# Designing a minibinder against CbiX

A leucine in a strand of the bacterial cobalamin biosynthesis protein CbiX offers a partner two things: a backbone to hydrogen-bond with and a nonpolar side chain to lean on. Charged residues, a helix and a short loop surround it, forming the target site for a 90-residue minibinder.

Target sequence: MKALLIVAHGSRRVSSNDEVRDLAARVGELAGGRFDRVQAAFLELAEPSIPDGIQACIDAGADEVVVMPYFLSAGRHVSEDIPAEVARKQQEHPRVRIRLADYVGAQPGIADLLLAGALAGDGEAKG

Starting binder sequence: GSSRKASFEFKGKEYIVEARGKTVSIRPADANTREVYRLKGNKIPNPINAPSDNFALEGVRIEDGEIVEVTLYDKTKKKEETVKVKPIEQ

Backbone model:
């Protein structure tokens, strides 16, 4: 079983956290069996935490967990805090493959996504 | 970013390692995800969580903030190997 954990900063604003959870649900629907479980987790201020989110995937029977940082730029959280949590869980569960993806802002498609968003109001017929 | 990212070749495949803070990551050069391990000094405790069945990453040597070599356990030969790396600029 393969799981994807989408990790965001977390917010006191519940609607912001729910946006991330809704995104994880939509990614799960698009995955088409490439991931058996897609869930959200949060660095702070919301549940589950990153280690609890990874643990929940493992408890559900995952033998592989991919952690995707839902961040637009590489600050300390992307560069240090999230890798440290992933490494800790990997050492706790040596038979589970816990992998870290590049953060969203570093994905090769991000520039195309920004252009698509900026041009959407002009209608598809123009582009 | 500094030159904390490096590449090496092992058994015909290229790998990328990156060290930052108290962690090191490793991936095949063509992979989109990486495995991340905690460093104690320059060593990975319990290195059985290798990126492949062919070897385990046991540690890195860092000089002046740069990775200069990696230590691998070759699972086929059951033998440690030290491999020099090439820095990757950011």
């Amino acid at each position: 079983m393969k799981a994807l954990l989408i990790v965001a900063h977390g917010s006191r604003r519940v609607s912001s956290n729910d946006e991330v959870r809704d995104l994880a649900a939509r990614v799960g629907e698009l995955a088409g069996g490439r991931f058996d479980r897609v869930q959200a987790a949060f660095l702070e201020l919301a549940e589950p935490s990153i280690p609890d989110g990874i643990q929940a995937c493992i408890d559900a029977g995952a033998d592989e967990v991919v952690v995707m940082p839902y961040f637009l730029s590489a600050g300390r959280h992307v560069s240090e805090d999230i890798p440290a949590e992933v490494a800790r869980k990997q050492q706790e569960h040596p038979r589970v493959r816990i992998r870290l993806a590049d953060y969203v802002g570093a994905q090769p498609g991000i520039a195309d996504l920004l252009l698509a968003g900026a041009l959407a109001g002009d209608g598809e017929a123009k582009g | 970013g500094s030159s904390r990212k490096a590449s090496f070749e092992f058994k015909g495949k290229e790998y990328i390692v990156e060290a930052r803070g108290k962690t090191v990551s490793i991936r095949p050069a063509d992979a989109n995800t990486r495995e991340v391990y905690r460093l104690k000094g320059n060593k990975i405790p319990n290195p059985i969580n290798a990126p492949s069945d062919n070897f385990a990453l046991e540690g890195v040597r860092i000089e002046d903030g740069e990775i200069v070599e990696v230590t691998l356990y070759d699972k086929t030969k059951k033998k440690e190997e030290t491999v020099k790396v090439k820095p990757i600029e950011q």

The binder's fourth strand runs alongside that leucine, target Leu100. Each trial mutates the parent sequence, meaning the best binder so far, and is compared with it. All structures and binding effects here are computed estimates that only experiments could confirm.

## Trial 1: N32W/V36R/P51K

Binder Asn32 grazes target Ala101 and Asp102, Val36 rests against target Pro83, Val86 and Leu100, and Pro51's backbone hydrogen-bonds to target Arg97. What happens with a tryptophan and two positive charges?

The mutations are predicted to weaken binding greatly, and no reliable pose emerges. Arginine probably suits the nonpolar patch poorly, though its effect is not isolated.

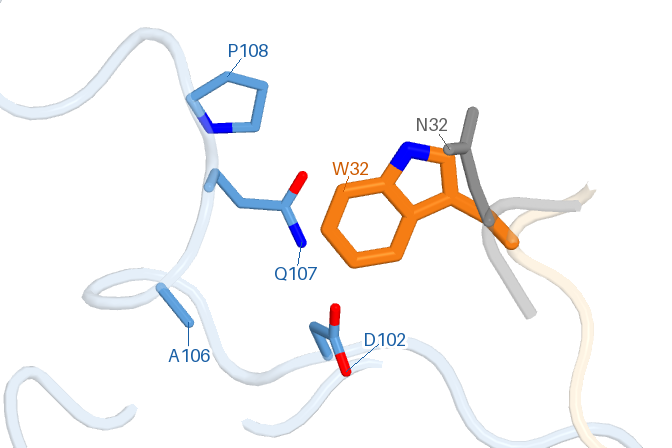
N32W overlaid on the parent pose near target Asp102 and Gln107, with the old side chain gray, the new orange and target residues blue. Here and below, any dashes link polar atoms that lie close in one sampled model; the description keeps to bonds found in a majority of the models.

## Trial 2: T33E/A50Y

Binder Thr33, on the fourth strand, lies against target Arg99, Leu100 and Ala101, while loop residue Ala50 brushes target Arg97. How do glutamate and tyrosine fare?

This pair is predicted to diminish binding sharply. Glutamate might seem a natural partner for Arg99, but the modelled complex is too uncertain to explain the result.

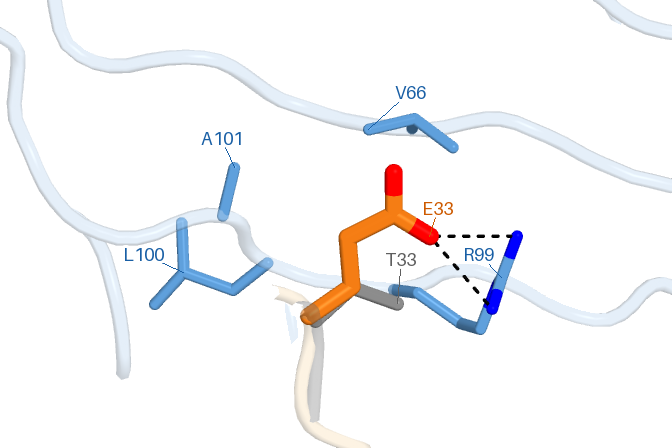
T33E beside target Val66, Arg99, Leu100 and Ala101.

## Trial 3: N32S/V36A

The binder's Asn32 sits at the rim, and its Val36 covers the target's nonpolar patch. What if both shrink?

Shrinking them is predicted to weaken binding severely. Ser32 keeps the same faint contacts, but Ala36 trades target Pro83, Val86 and Leu100 for Ala87. Lost nonpolar packing likely outweighs new hydrogen bonds from binder Thr33 to target Arg99.

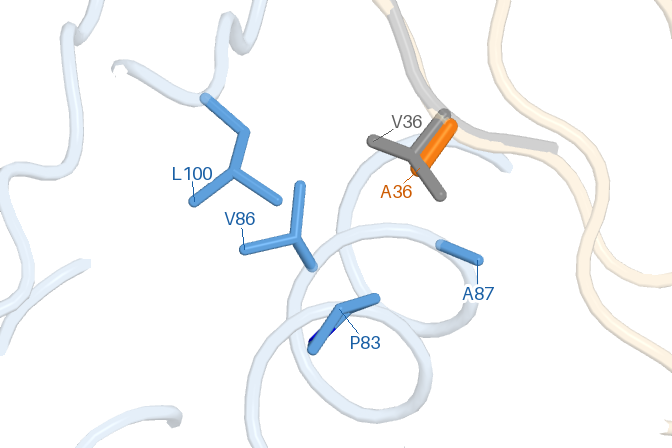
V36A among target Pro83, Val86, Ala87 and Leu100.

## Trial 4: N32W/T33Y/N49V

Binder Asn32 and Thr33 lie by target Ala101, and loop residue Asn49 touches target Pro94. What comes of two aromatic rings and a valine?

They are predicted to diminish binding. Tyr33 reaches target Val66, but Trp32 stays peripheral, Val49 leaves Pro94, and binder Pro51 loses its hydrogen bond. A looser binder loop may be responsible.

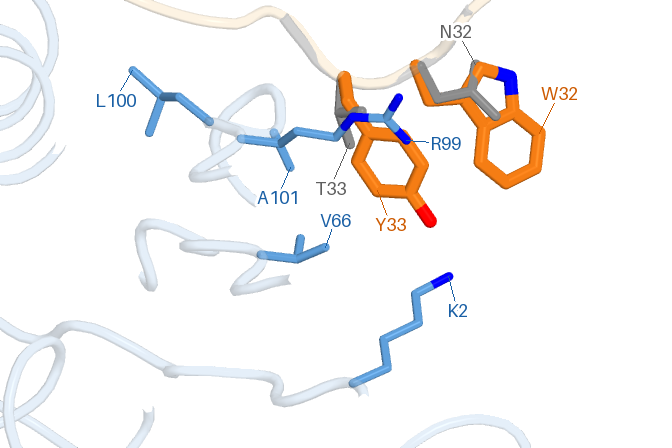
T33Y and N32W near target Val66, Arg99 and Ala101.

## Trial 5: R20K/E35P/R38K

On the binder's second strand, Arg20 meets target Ser79 and Glu80. On its fourth, Glu35 forms a salt bridge with target Arg97, and Arg38 skims target Ala87 and Gln91. What do two lysines and a proline do?

The combination is predicted to weaken binding drastically, leaving no dependable pose. Proline is a plausible cause, since it removes the charge and tends to distort strands.

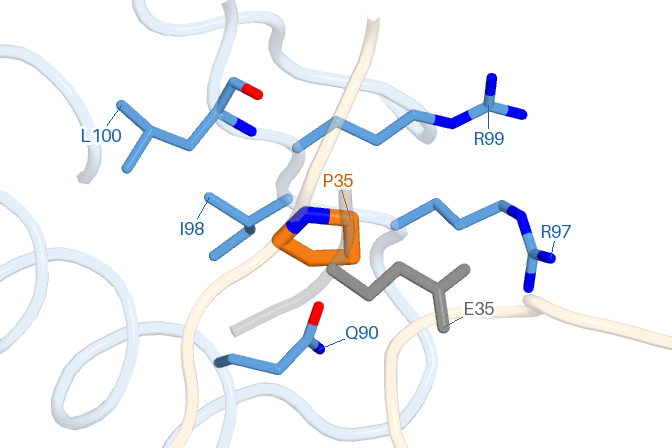
E35P overlaid on the parent pose near target Arg97, Ile98 and Arg99.

## Trial 6: T33I/K40E

Binder Thr33 contacts target Arg99 through Ala101, while loop residue Lys40 has no lasting partner. What follows from an isoleucine and a charge reversal?

Together they are predicted to boost binding, and this variant becomes the parent sequence. Ile33 extends to target Val66, Glu40 hydrogen-bonds to target Gln91, and binder Asn46 meets target Pro94, although binder Pro51 loses its hydrogen bond. Added nonpolar packing, the new polar contact or both could explain the gain.

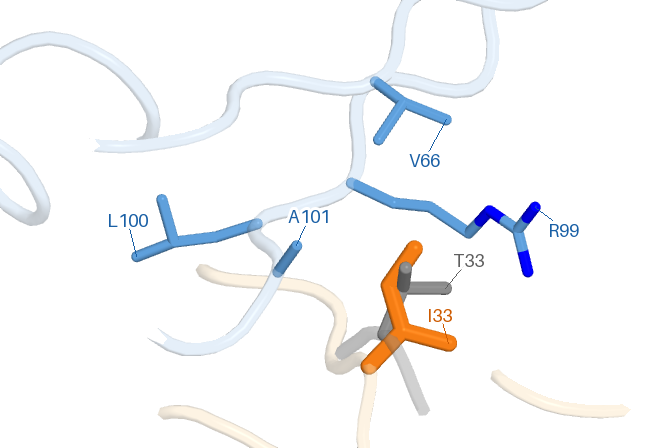
T33I beside target Val66, Arg99, Leu100 and Ala101.

## Trial 7: I33S/E35I/V36L

Binder Ile33 touches target Val66, Glu35 pairs with target Arg97, and Val36 occupies the nonpolar patch. How does changing all three play out?

It is predicted to diminish binding greatly. Ser33 hydrogen-bonds to target Arg99 but leaves Val66, Ile35 cannot form a salt bridge, and Leu36 exchanges target Val86 for Ala87. These losses may add up.

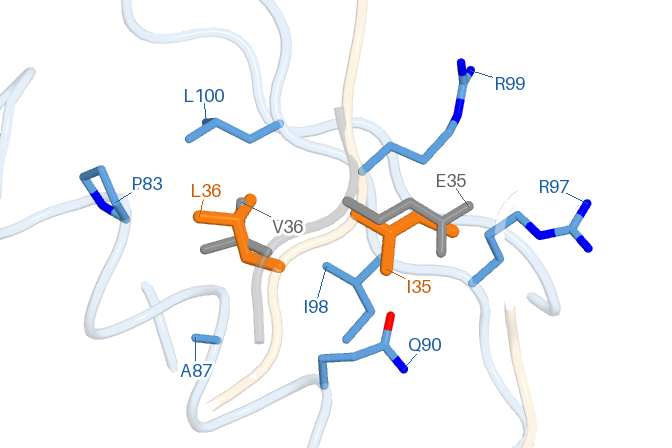
V36L and E35I near target Pro83, Ala87, Arg97 and Leu100.

## Trial 8: R34M/R38H

Binder Arg34 pairs backbones with target Leu100 and forms a salt bridge with target Asp102, while Arg38 grazes the target helix. What if both arginines go?

Replacing them is predicted to weaken binding. Met34 keeps the backbone pairing without the salt bridge, and His38 remains marginal. Binder Glu40 and Asn46 also lose their contacts. Reduced positive charge near Asp102 may contribute.

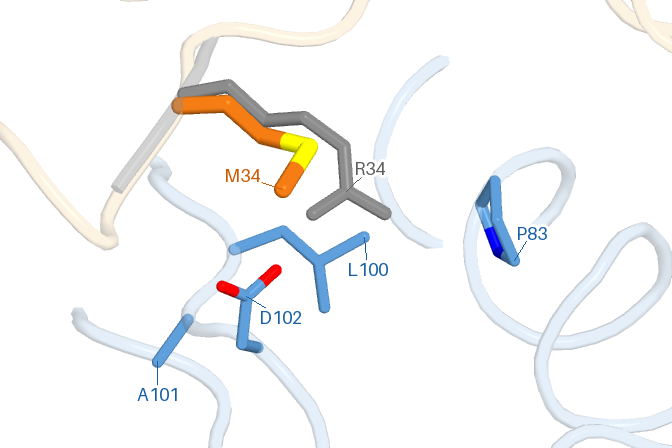
R34M near target Pro83, Leu100 and Asp102.

## Trial 9: N32L/E40W

Binder Asn32 lightly touches target Ala101 and Asp102, and Glu40 hydrogen-bonds to target Gln91. How do hydrophobic residues behave in these loops?

They are predicted to diminish binding steeply, and the binder cannot be placed reliably. Tryptophan may be too bulky beside Gln91, but no contacts are available to confirm this.

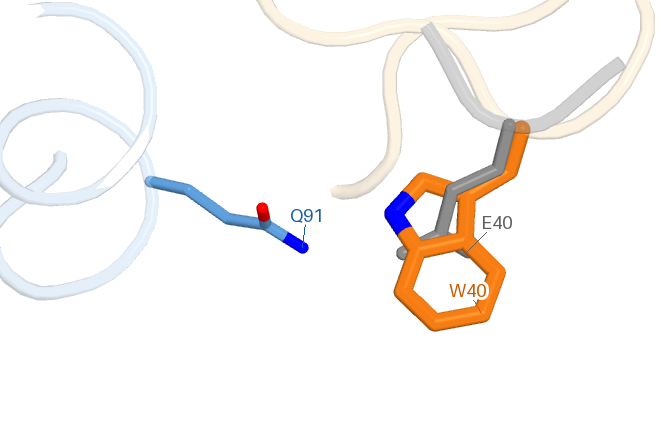
E40W overlaid on the parent pose beside target Gln91.

## Trial 10: T23F/Y37M/N46F

Binder Thr23, on the third strand, touches target Ala84, while Tyr37 and Asn46 meet target Gln90 and Pro94, respectively. What does a greasier face achieve?

The set is predicted to weaken binding substantially. Both phenylalanines find the target helix, but Met37 loses Gln90, Phe46 leaves Pro94, and binder Glu40 loses its hydrogen bond. The new contacts, including a salt bridge from binder Glu35 to target Arg99, apparently cannot compensate.

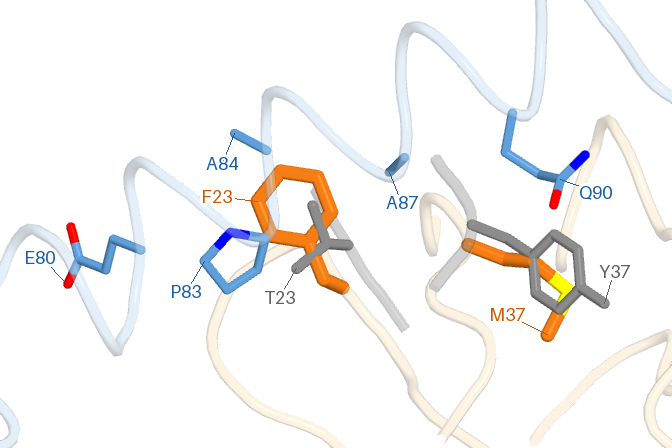
T23F and Y37M near target Ala84, Ala87 and Gln90.

## Trial 11: R20E/R34K/I48P

Binder Arg20 and Arg34 form salt bridges with target Glu80 and Asp102, and Ile48 leans on target Pro94. What results from reversing one charge, keeping the other and adding a proline?

Binding is predicted to stay about the same, and the parent sequence is retained. Glu20 faces a like charge, Pro48 hardly reaches Pro94, and binder Glu40 loses its hydrogen bond. Lys34 keeps the backbone pairing but no salt bridge. The contacts do not explain this tolerance, though neither bridge appears essential.

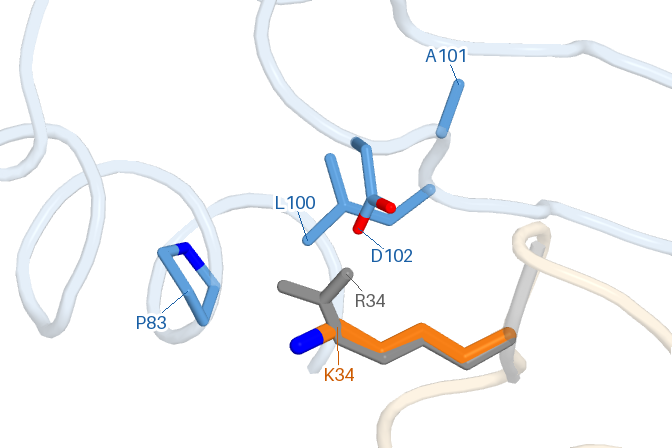
R34K near target Pro83, Leu100 and Asp102.

## Trial 12: R34Y/E40Y

Binder Arg34 engages target Leu100 and Asp102, and Glu40 engages target Gln91. What happens with tyrosine at both positions?

The two rings are predicted to diminish binding markedly. Hydrogen bonds to Leu100 and Gln91 persist, but the Asp102 bridge goes and binder Val36 leaves target Val86. Trial 11 tolerates both losses, so bulk or the missing charges may matter more.

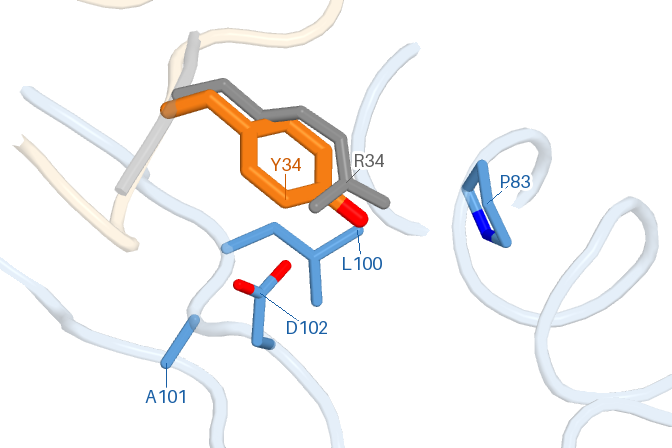
R34Y near target Pro83, Leu100 and Asp102.

## Trial 13: E35S/V36F/R38V

Binder Glu35 pairs with target Arg97, Val36 fills the nonpolar patch, and Arg38 skims the target helix. How do serine, phenylalanine and valine compare?

This trio is predicted to weaken binding. Val38 settles against target Ala87 and Gln91, but Ser35 loses the salt bridge and Phe36 misses target Val86. Those losses probably outweigh the added packing.

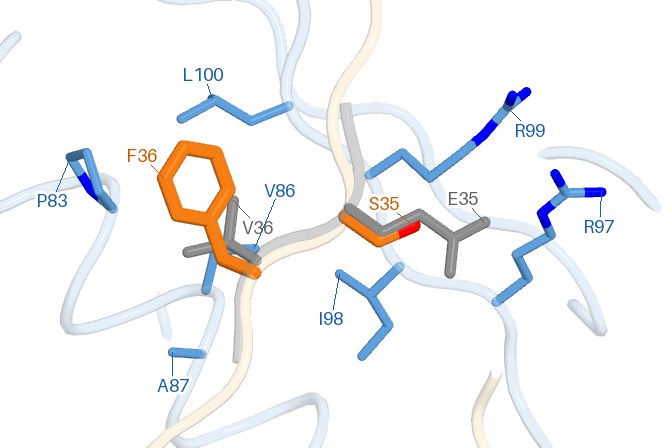
V36F and E35S near target Pro83, Val86, Arg97 and Leu100.

## Trial 14: T23F/R34W/V36S

Binder Thr23 touches target Ala84, while Arg34 and Val36 both contact target Leu100. What is the effect of two large rings and a small polar residue?

They are predicted to diminish binding severely, with no trustworthy pose. Serine is likely a poor match for the nonpolar patch, though either ring could also interfere.

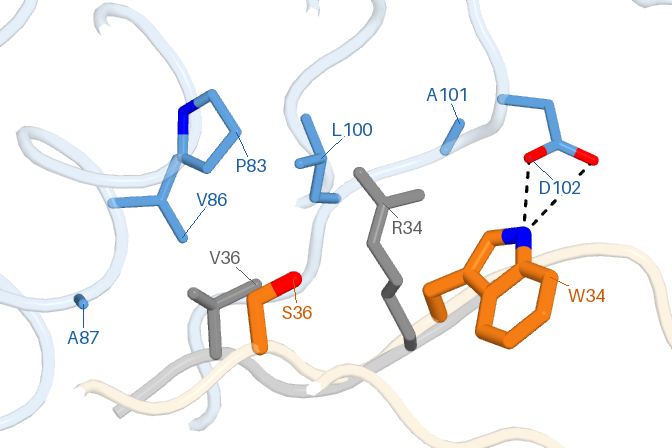
R34W and V36S near target Pro83, Val86, Leu100 and Asp102.

## Trial 15: I33T/N49I

Binder Ile33 lies against target Val66, Arg99 and Ala101, and Asn49 hydrogen-bonds to the target backbone at Pro94 and Val96. What if threonine returns and the loop gains an isoleucine?

The pair is predicted to leave binding essentially unchanged, so the parent sequence stays. Thr33 trades Val66 for hydrogen bonds to Arg99, and Ile49 only brushes Pro94. The mutations may each be neutral, or may offset one another.

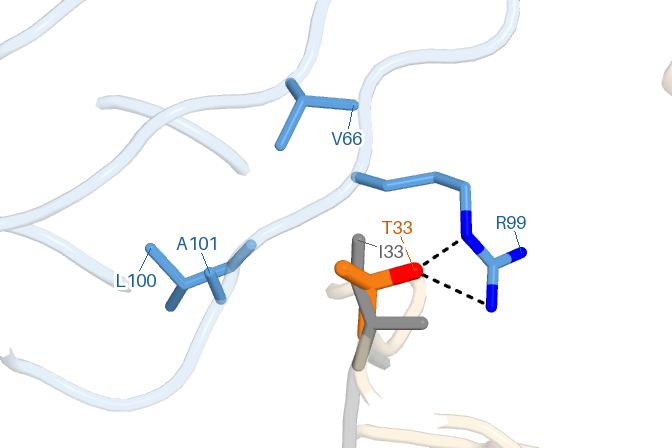
I33T beside target Val66, Arg99, Leu100 and Ala101.

## Trial 16: E35R/I48V/N49Y

Binder Glu35 pairs with target Arg97, while Ile48 and Asn49 contact the target loop at Pro94. What follows a charge reversal and two loop substitutions?

These mutations are predicted to weaken binding greatly, and no convincing pose is found. Repulsion between binder Arg35 and target Arg97 and Arg99 is a reasonable guess.

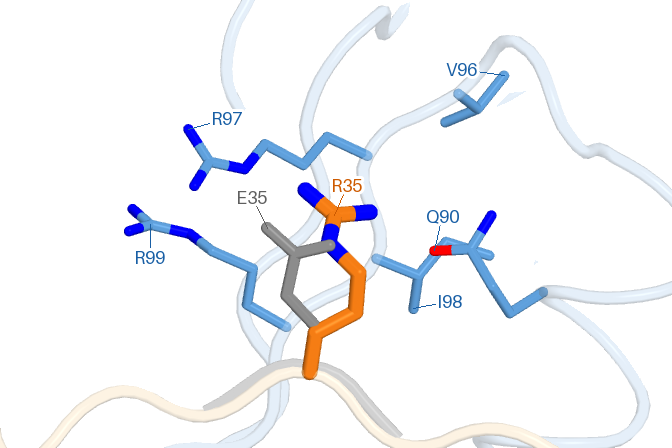
E35R overlaid on the parent pose near target Arg97 and Arg99.

## Trial 17: I33Y/R38P

Binder Ile33 contacts target Val66, Arg99 and Ala101, and Arg38 grazes target Ala87 and Gln91. How does the strand respond to tyrosine and proline?

The change is predicted to diminish binding. Tyr33 keeps the same partners and Pro38 rests on Ala87, but binder Glu40 and Asn46 lose their contacts. Proline may displace the loop that follows it.

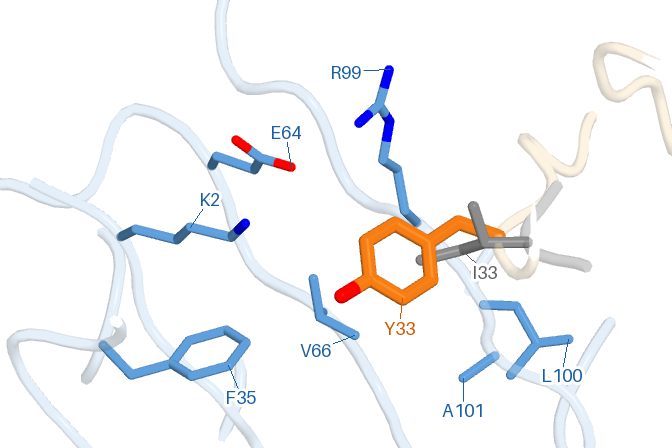
I33Y near target Val66, Arg99 and Ala101.

## Trial 18: I48E/N49I/E58A

Binder Ile48 leans on target Pro94, Asn49 hydrogen-bonds to the nearby target backbone, and Glu58, on the fifth strand, has no regular target partner. What do glutamate, isoleucine and alanine bring?

They are predicted to strengthen binding, and all three are kept. Ile49 lies against target Pro94 and Arg95, while Glu48 and Ala58 make no persistent contact. Binder Pro51 gains packing with target Arg95 and Arg97, as does binder Thr23 with target Pro83. A better-seated loop is plausible, but N49I brings no net gain in trial 15 and cannot take sole credit.

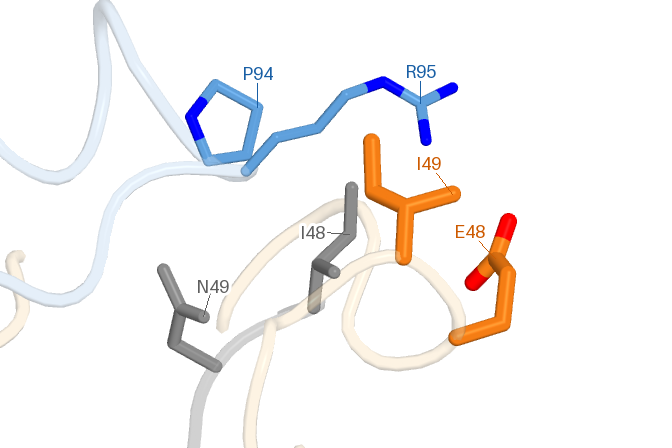
N49I and I48E near target Pro94 and Arg95, with the old binder overlaid on the new pose.

## The resulting design

The best design carries T33I/K40E/I48E/N49I/E58A. Together these mutations are predicted to boost binding greatly over the start, and the interface is modelled with confidence.

Final binder sequence: GSSRKASFEFKGKEYIVEARGKTVSIRPADANIREVYRLEGNKIPNPEIAPSDNFALAGVRIEDGEIVEVTLYDKTKKKEETVKVKPIEQ

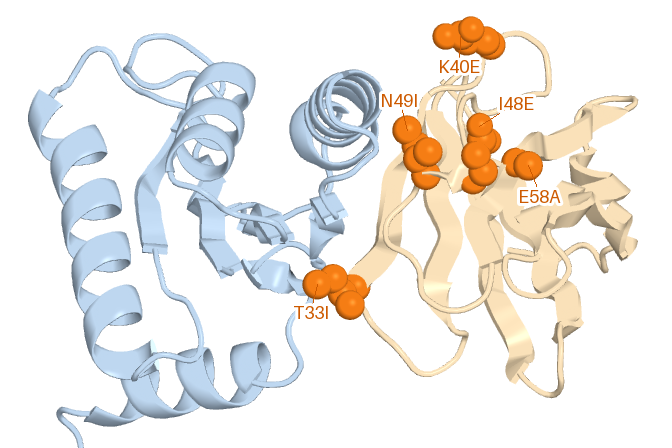
The final complex, with the target pale blue, the binder pale orange and side chains that differ from the start as orange spheres.

## What CbiX wants from a binder

Because every trial combines mutations, preferences at single positions are inferences. The predictions favor a binder strand whose position 34 pairs backbones with target Leu100 and carries arginine or lysine near target Asp102. They favor glutamate at 35, facing target Arg97, and valine at 36, fitted against target Pro83, Val86 and Leu100. Every variant replacing either residue is predicted to bind more weakly.

Around this core, the predictions favor isoleucine at binder position 33 near target Val66, with threonine apparently tolerated. They also favor tyrosine at 37 against target Gln90, glutamate at 40 beside target Gln91, and, alongside I48E/E58A, isoleucine at 49 against target Pro94 and Arg95.

They disfavor proline within the pairing strand, positive charge at binder positions 35 or 36, and aromatic bulk at 23, 32, 33, 34, 36 or 40.